Biochemist: What surface does the binder cover on this SCP domain-containing protein from Chenopodium quinoa?

Structural biologist: It covers an exposed strand edge, a neighboring helix rich in aromatic side chains, and the surrounding loops. The binder's first strand pairs with that edge through backbone hydrogen bonds. All structures here are models, and every effect on binding is computed from them rather than measured.

Biochemist: The target sequence is: MSSYAYESRTYSYSPPYHGSPHISPAQPTSDIDLYMKVQNDARNVVGVPPLSWDNRLAAYAQWWANQRPYDCALQHSRGPYGENIFWGSGGSDWSPAFAAQYWVDEKKWYDYNSNSCAYGKDCGHYTQIVWKSSTRVGCAKVVCYNGRGVFITCNYDPPGNYIGSRPY

The starting binder is: QENIRFSEYKGSPKGVVRVTMPDKNGKEVVLFVSFDEKKKSASEVQELALSIYESGLSEEEIVKRFKENGLKVKVLTEEER

Here is the predicted structure of the unmutated complex.
């Protein structure tokens, strides 16, 4: 039984709805610019219109990131959005631009003509970033407790990466 | 930075994570680690990879340890990176 949770609740398990009490002030402009430039440069290269930053998606991303500081686990939020996640270990300052570039770098293994990824690799972060019908993005970063690292998440709406469909 | 890092995206049916870590000599090793999501989570693979990183192993030993834990790995050559 697949749940298209946004339809059944308006919000599938609604920390943002119940729950939007954890909406932080807007992300620092420099962080937003770092997420957006890397991803929109990648979209521009393939002729796809840019993503728009969406504060509701960013609040959702922040809520999820705030669930991670104790374990710093690379875990998806299971919401209705597309989602790229990243973890980097403690002792380093993992920036929004670094994480976004780490995802975009999968382009070198993606073959557009066959809509496939080189054997043994994965390209799904890149294909989500350039997914033409995804129009909005919101991201968040948390530095985890006890030196456990940095967790970064970006959410995309509408979601991309439908099996059998091309990103553009 | 010589620290380990991971990422995952929503929509992968079989579970694949990209792992980048230094070997014992500080040389970067890039791996794609495939796992059966019915048996392991990405966070379990993350914990294993951190343990491997902390052991200070050669590239060959890193690959062996993932395989000994039932994971399929693809190590990128320098040309592939």
């Amino acid at each position: 039984m697949s749940s298209y949770a946004y339809e059944s609740r308006t919000y599938s398990y609604s920390p943002p709805y119940h729950g939007s009490p954890h909406i932080s002030p807007a992300q620092p402009t420099s962080d937003i610019d770092l997420y957006m430039k890397v991803q929109n440069d990648a979209r521009n290269v393939v002729g796809v219109p840019p993503l728009s930053w969406d504060n509701r998606l960013a609040a959702y991303a922040q809520w999820w990131a705030n669930q991670r500081p104790y374990d710093c686990a690379l875990q998806h939020s299971r919401g209705p959005y597309g989602e790229n996640i990243f973890w980097g270990s403690g002792g380093s300052d993992w920036s929004p631009a670094f994480a976004a570039q780490y995802w975009v770098d999968e382009k070198k293994w993606y073959d557009y003509n066959s809509n496939s990824c080189a054997y043994g690799k994965d390209c799904g972060h890149y294909t989500q970033i350039v997914w033409k019908s995804s129009t909005r993005v919101g991201c968040a970063k948390v530095v985890c407790y006890n030196g456990r690292g940095v967790f970064i998440t970006c959410n995309y709406d509408p979601p991309g990466n439908y099996i059998g469909s091309r990103p553009y | 930075q010589e620290n380990i890092r991971f990422s995952e995206y929503k929509g992968s049916p079989k579970g694949v994570v990209r792992v980048t870590m230094p070997d014992k000599n500080g040389k970067e090793v890039v791996l794609f680690v495939s796992f059966d999501e019915k048996k392991k989570s990405a966070s379990e693979v993350q914990e294993l990879a951190l343990s491997i990183y902390e052991s200070g192993l050669s590239e060959e030993e890193i690959v062996k340890r993932f395989k000994e834990n039932g994971l399929k790995v693809k190590v990128l050559t320098e040309e592939e990176r």

We judge each design against the reference, meaning the best binder so far. What does E to K at position 80 do?

Structural biologist: Computed binding goes down. Binder E80, in the terminal loop, forms a salt bridge with target K121 and a backbone hydrogen bond to target W109. Lysine holds neither, probably because its positive charge is unwelcome beside another lysine.

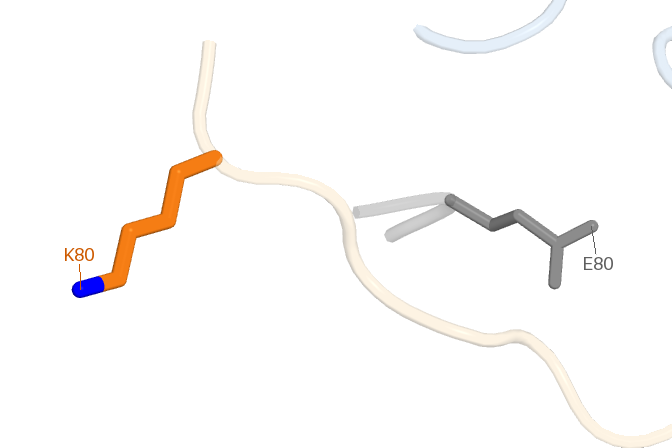
E to K at position 80, with the old binder overlaid on the new pose and no target residue near enough to draw; close-ups show old side chains gray, new ones orange and target residues blue. These views use one predicted model apiece and draw its polar contacts as dashes; the discussion ignores those that don't recur across predictions.

Biochemist: What about E to L at position 2, in the opening loop?

Structural biologist: The prediction is about level, so the edit is left out. The glutamate has no stable partner, whereas leucine rests against target W87. The binder also adopts a different pose, making that contact hard to judge alone.

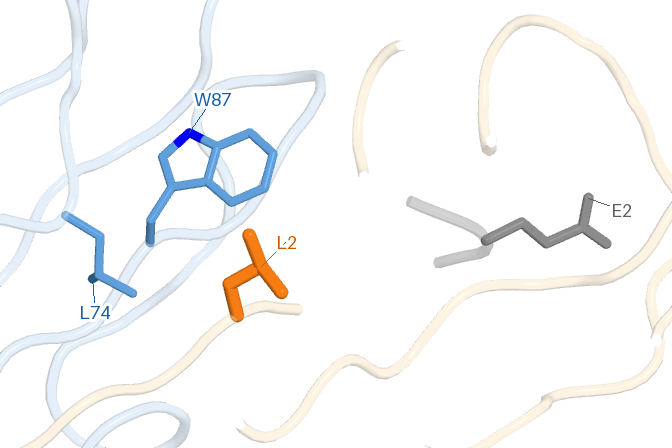
E to L at position 2, with the old binder overlaid on the new pose, near target L74 and W87.

Biochemist: And V to L at position 19, in the second strand?

Structural biologist: That is a predicted loss. Both side chains only graze target Y102, so the contacts don't explain it. Valine generally favors strands more than leucine does, which may matter here.

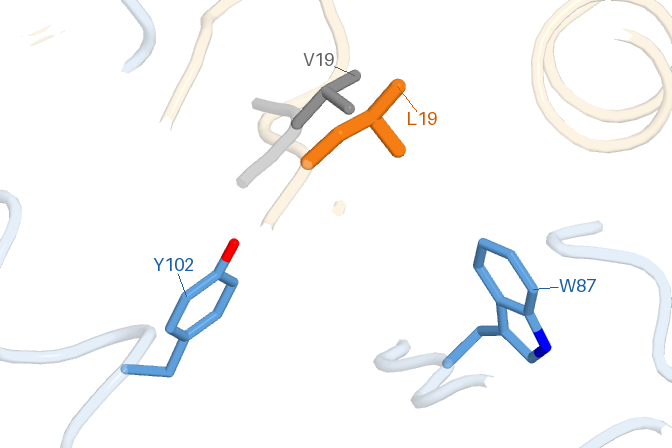
V to L at position 19, with target W87 and Y102.

Biochemist: How does E to R at position 8, in the first strand, fare?

Structural biologist: It ranks about the same, and E8 stays. Arginine keeps the packing on target L74, H76 and I85 and the backbone bonds to target I85 and H125, adding a hydrogen bond to the L74 backbone. Tolerating a charge reversal suggests that backbone pairing matters more here than charge.

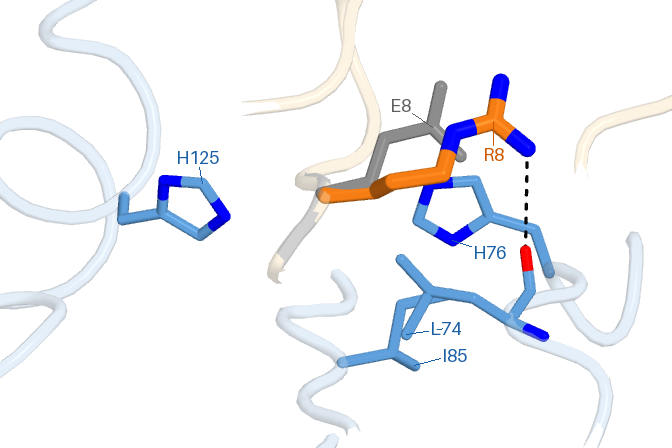
E to R at position 8, with target L74, H76, I85 and H125.

Biochemist: What happens with Q to F at position 46, in the first helix?

Structural biologist: Computed binding falls sharply. Binder Q46 hydrogen bonds to the backbone of target C72 and L74 while lying against target A73, L74 and W87. Phenylalanine retains only the W87 contact. Its ring cannot supply those hydrogen bonds, so the loop probably needs a polar partner.

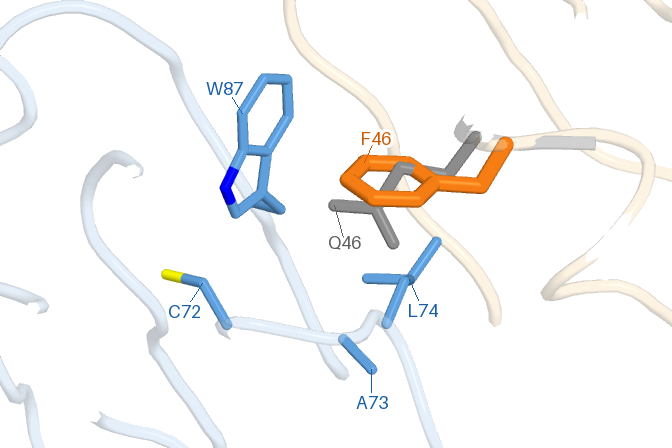
Q to F at position 46, with target C72, A73, L74 and W87.

Biochemist: And R to F at position 18, in the second strand?

Structural biologist: It comes out far behind in the prediction. Binder R18 forms a salt bridge with target E106, hydrogen bonds to the backbone of target Y102, and lies against Y102 and W109. With phenylalanine, no reliable pose emerges. I infer that this site needs arginine's combination of reach, charge and hydrogen bond donors.

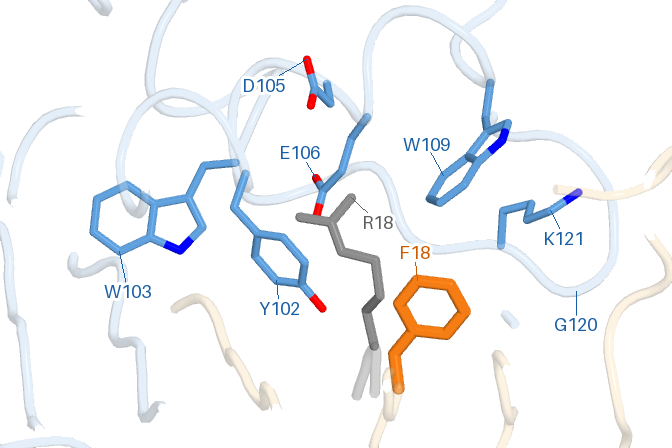
R to F at position 18, with target Y102, E106 and W109 among the residues shown.

Biochemist: What does I to L at position 4, in the opening loop, give?

Structural biologist: There is no appreciable predicted change, so isoleucine remains. Either isomer sits against target W87 and preserves the backbone hydrogen bonds with target S89. Their similar size and hydrophobicity plausibly make them interchangeable.

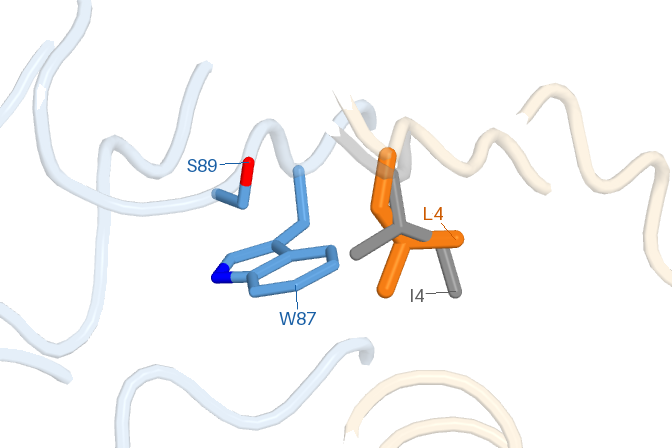
I to L at position 4, with target W87 and S89.

Biochemist: How about T to M at position 20, in the second strand?

Structural biologist: It is expected to reduce affinity. Threonine both touches target Y102 and hydrogen bonds to it, while methionine only touches it. The pose shifts, and binder R18 gains a hydrogen bond to Y102 but stops packing against target E106. A short side chain with a hydroxyl seems to fit better.

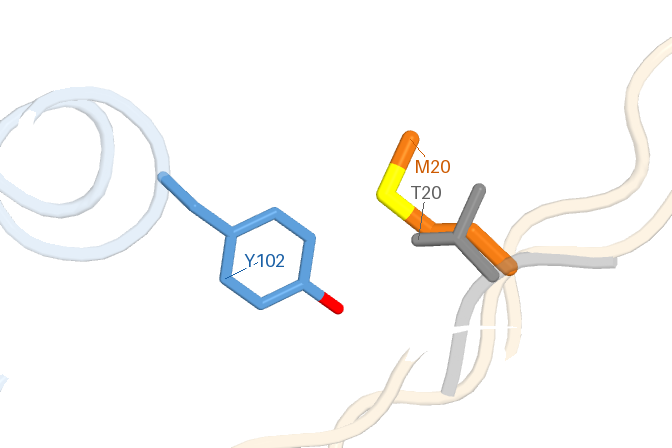
T to M at position 20, with target Y102.

Biochemist: What comes of N to G at position 3, in the opening loop?

Structural biologist: Computed binding goes up, and this design becomes the reference. Asparagine lies against target S89 and W94, which glycine hardly reaches. Elsewhere, binder S7 gains a hydrogen bond to target H125 and binder L50 meets target W87, though S7 leaves target F86 and binder K74 leaves target G120. Glycine's backbone freedom may let the neighboring strand settle more comfortably.

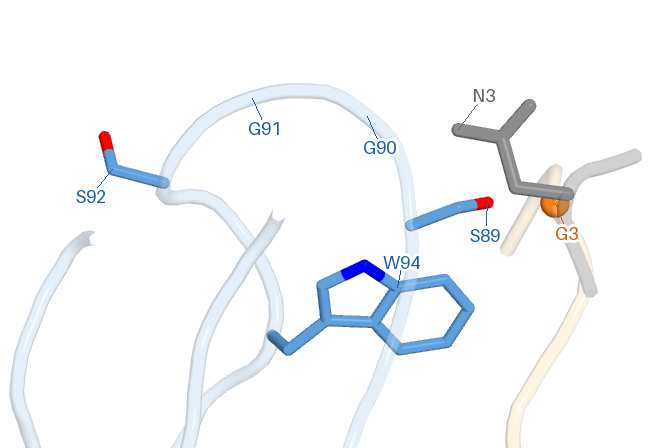
N to G at position 3, with target S89, G90, G91, S92 and W94.

Biochemist: With G3 in place, what does S to H at position 7, in the first strand, do?

Structural biologist: It brings a large predicted loss. Serine nestles against target Y102 and H125, hydrogen bonding to the latter. With histidine, the binder takes a different pose, in which this residue touches target I163 instead. The ring may be too large for the original site.

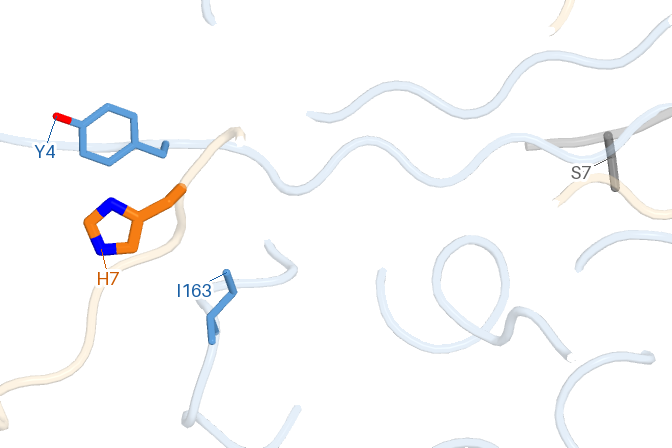
S to H at position 7, with the old binder overlaid on the new pose, near target Y4 and I163.

Biochemist: And E to A at position 80?

Structural biologist: The design ranks worse. Alanine loses the salt bridge to target K121 and the backbone bond to target W109. Since a neutral residue falls behind just as a positive one does, the glutamate itself appears useful, beyond simply avoiding repulsion.

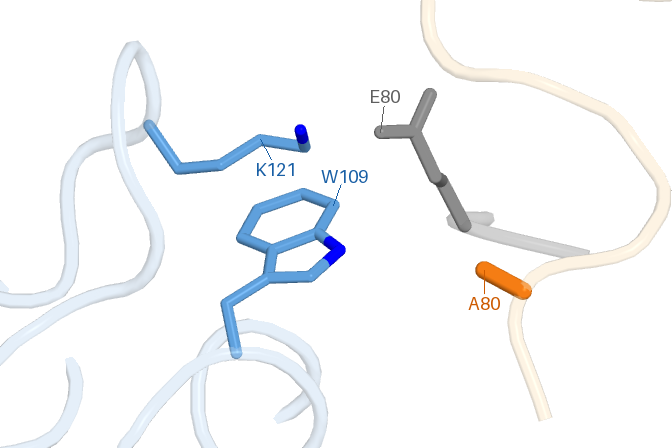
E to A at position 80, with target W109 and K121.

Biochemist: What about I to M at position 4?

Structural biologist: Predicted binding drops. Methionine keeps the contacts with target W87 and S89, but binder L50 loses its hold on W87. Given the level result for leucine, a branched side chain may organize the packing around that tryptophan better than a flexible, unbranched one.

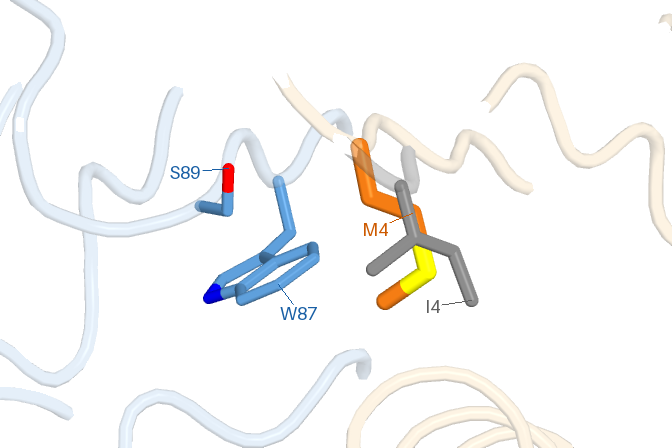
I to M at position 4, with target W87 and S89.

Biochemist: How does K to P at position 10, just past the first strand, turn out?

Structural biologist: It comes out behind in the prediction. Binder K10 hydrogen bonds to the backbone of target G79 and Y81 and pairs its own backbone with target E83. Proline touches target H76 and E83 but makes none of those bonds, as it has neither a side-chain amine nor a backbone NH. Binder S7 also loses its bond to target H125.

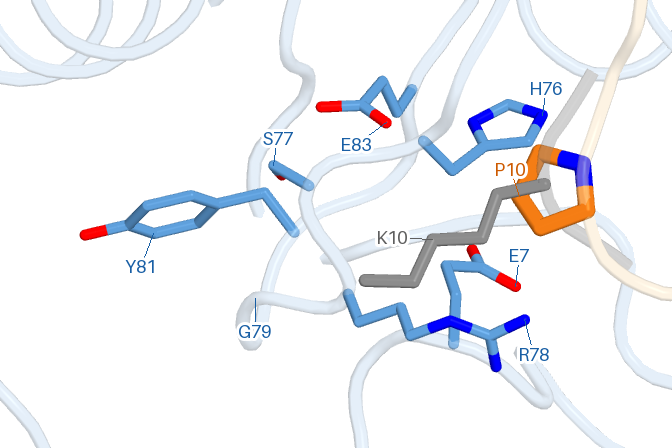
K to P at position 10, with target H76, G79, Y81 and E83 among the residues shown.

Biochemist: And S to L at position 7?

Structural biologist: Computed binding goes down steeply. Leucine reaches target F86, Y102 and W103 but gives up serine's hydrogen bond to target H125, and binder T20 no longer packs against Y102. Its bulk probably disturbs the fit, despite the aromatic surroundings.

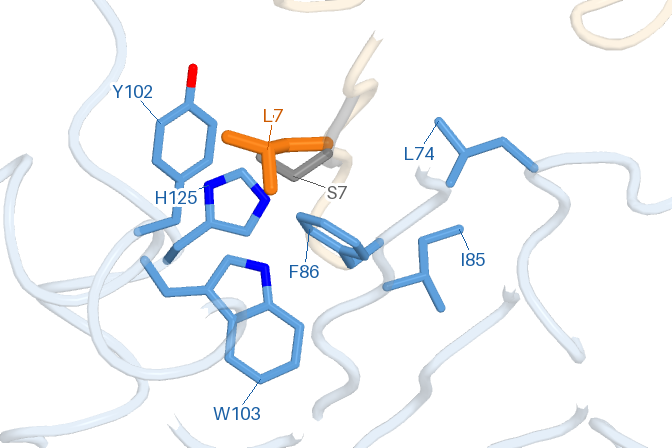
S to L at position 7, with target F86, Y102, W103 and H125 among the residues shown.

Biochemist: What does F to M at position 6, in the first strand, do?

Structural biologist: That is a predicted gain, and M6 joins G3 in the reference. Both side chains lie against target L74 and W87, with the same backbone pairing to W87. Binder R5 gains a backbone hydrogen bond to target Y102, and binder S43 meets target A73. The slimmer, more flexible methionine may allow closer seating.

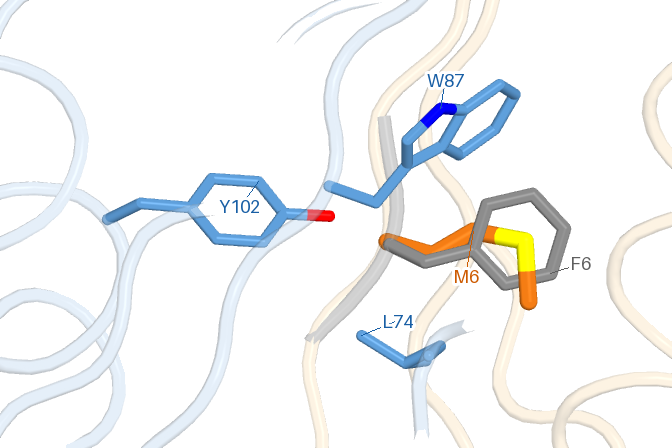
F to M at position 6, with target L74, W87 and Y102.

Biochemist: How about S to Y at position 7?

Structural biologist: It ranks far worse. Tyrosine touches target F86, Y102, W103 and H125 and hydrogen bonds to target E106. However, serine's hydrogen bond to H125 disappears, as does binder R5's backbone bond to target Y102. Three larger residues with different chemistries all fall far behind here, which points to limited room.

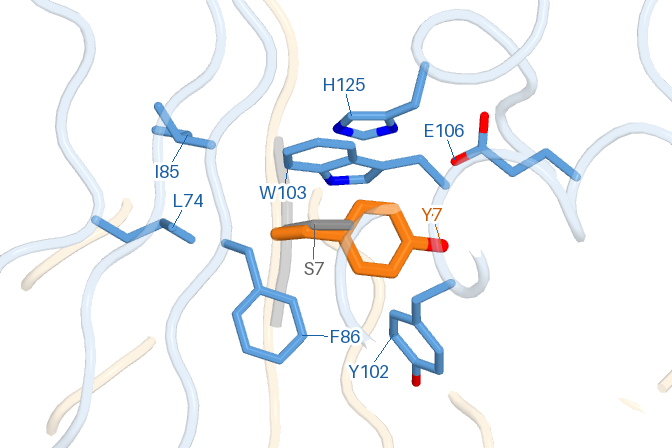
S to Y at position 7, with target F86, Y102, W103, E106 and H125 among the residues shown.

Biochemist: What does E to L at position 2 do with G3 and M6 present?

Structural biologist: Now it is expected to enhance affinity, and L2 enters the reference. The glutamate's backbone bond to target S92 gives way to leucine packing on target W94 and F98, which binder Q1 vacates. Leucine is plausibly a better partner for those rings. The same edit was level in the starting binder, so its value seems to depend on the surrounding sequence and pose.

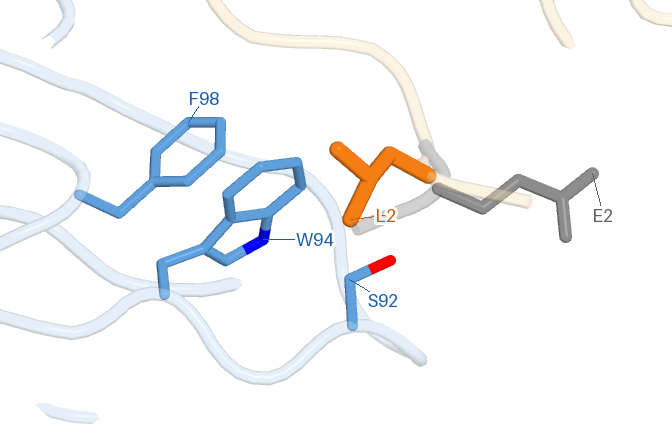
E to L at position 2, with target S92, W94 and F98.

Biochemist: And F to K at position 32, in the third strand?

Structural biologist: Computed binding is essentially unchanged, so F32 stays. Phenylalanine rests on target W109, K121 and D122. Lysine instead forms a salt bridge with D122 and a hydrogen bond to the backbone of target G120, while binder R18 loses contact with W109. The polar gains may roughly offset the lost packing.

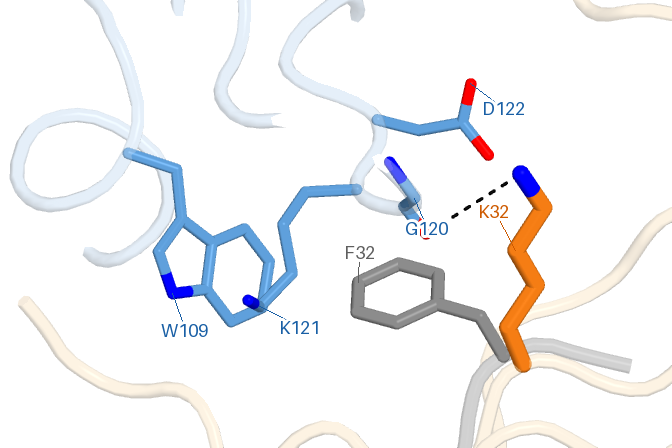
F to K at position 32, with target W109, G120, K121 and D122.

Biochemist: Which design is best overall?

Structural biologist: The one combining N to G at position 3, F to M at position 6 and E to L at position 2. It ranks far better than the start, with a confidently predicted interface.

Its sequence is: QLGIRMSEYKGSPKGVVRVTMPDKNGKEVVLFVSFDEKKKSASEVQELALSIYESGLSEEEIVKRFKENGLKVKVLTEEER

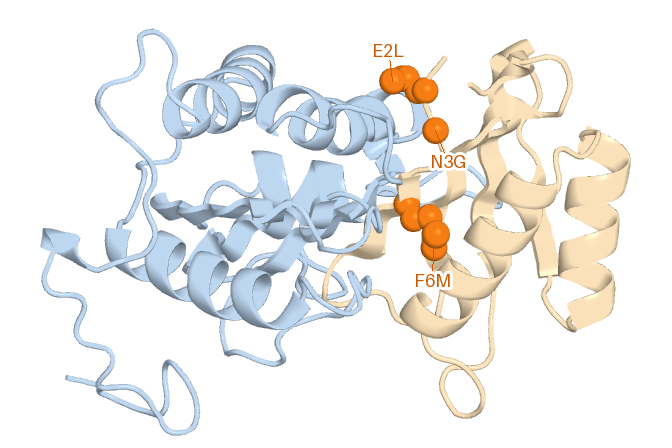
The whole final complex, with the target pale blue, the binder pale orange and the side chains that differ from the start as orange spheres.

Biochemist: So what does this target want from a binder?

Structural biologist: The predictions favor a binder whose backbone, from positions 4 to 10, pairs with target S89, W87, I85 and E83. Around that segment, they favor leucine at 2 against target W94 and F98, glycine at 3, a branched hydrophobic residue at 4, methionine at 6 and a small serine at 7.

They also favor well-placed polar side chains on the binder: K10 and Q46 for the target's loop backbones, R18 for target E106, T20 for target Y102, and E80 for target K121. Binder positions 8 and 32 appear more tolerant.

The edits to avoid, on these predictions, are bulk at 7, proline at 10, phenylalanine at 18 or 46, methionine at 4 or 20, leucine at 19, and removal of the negative charge at 80.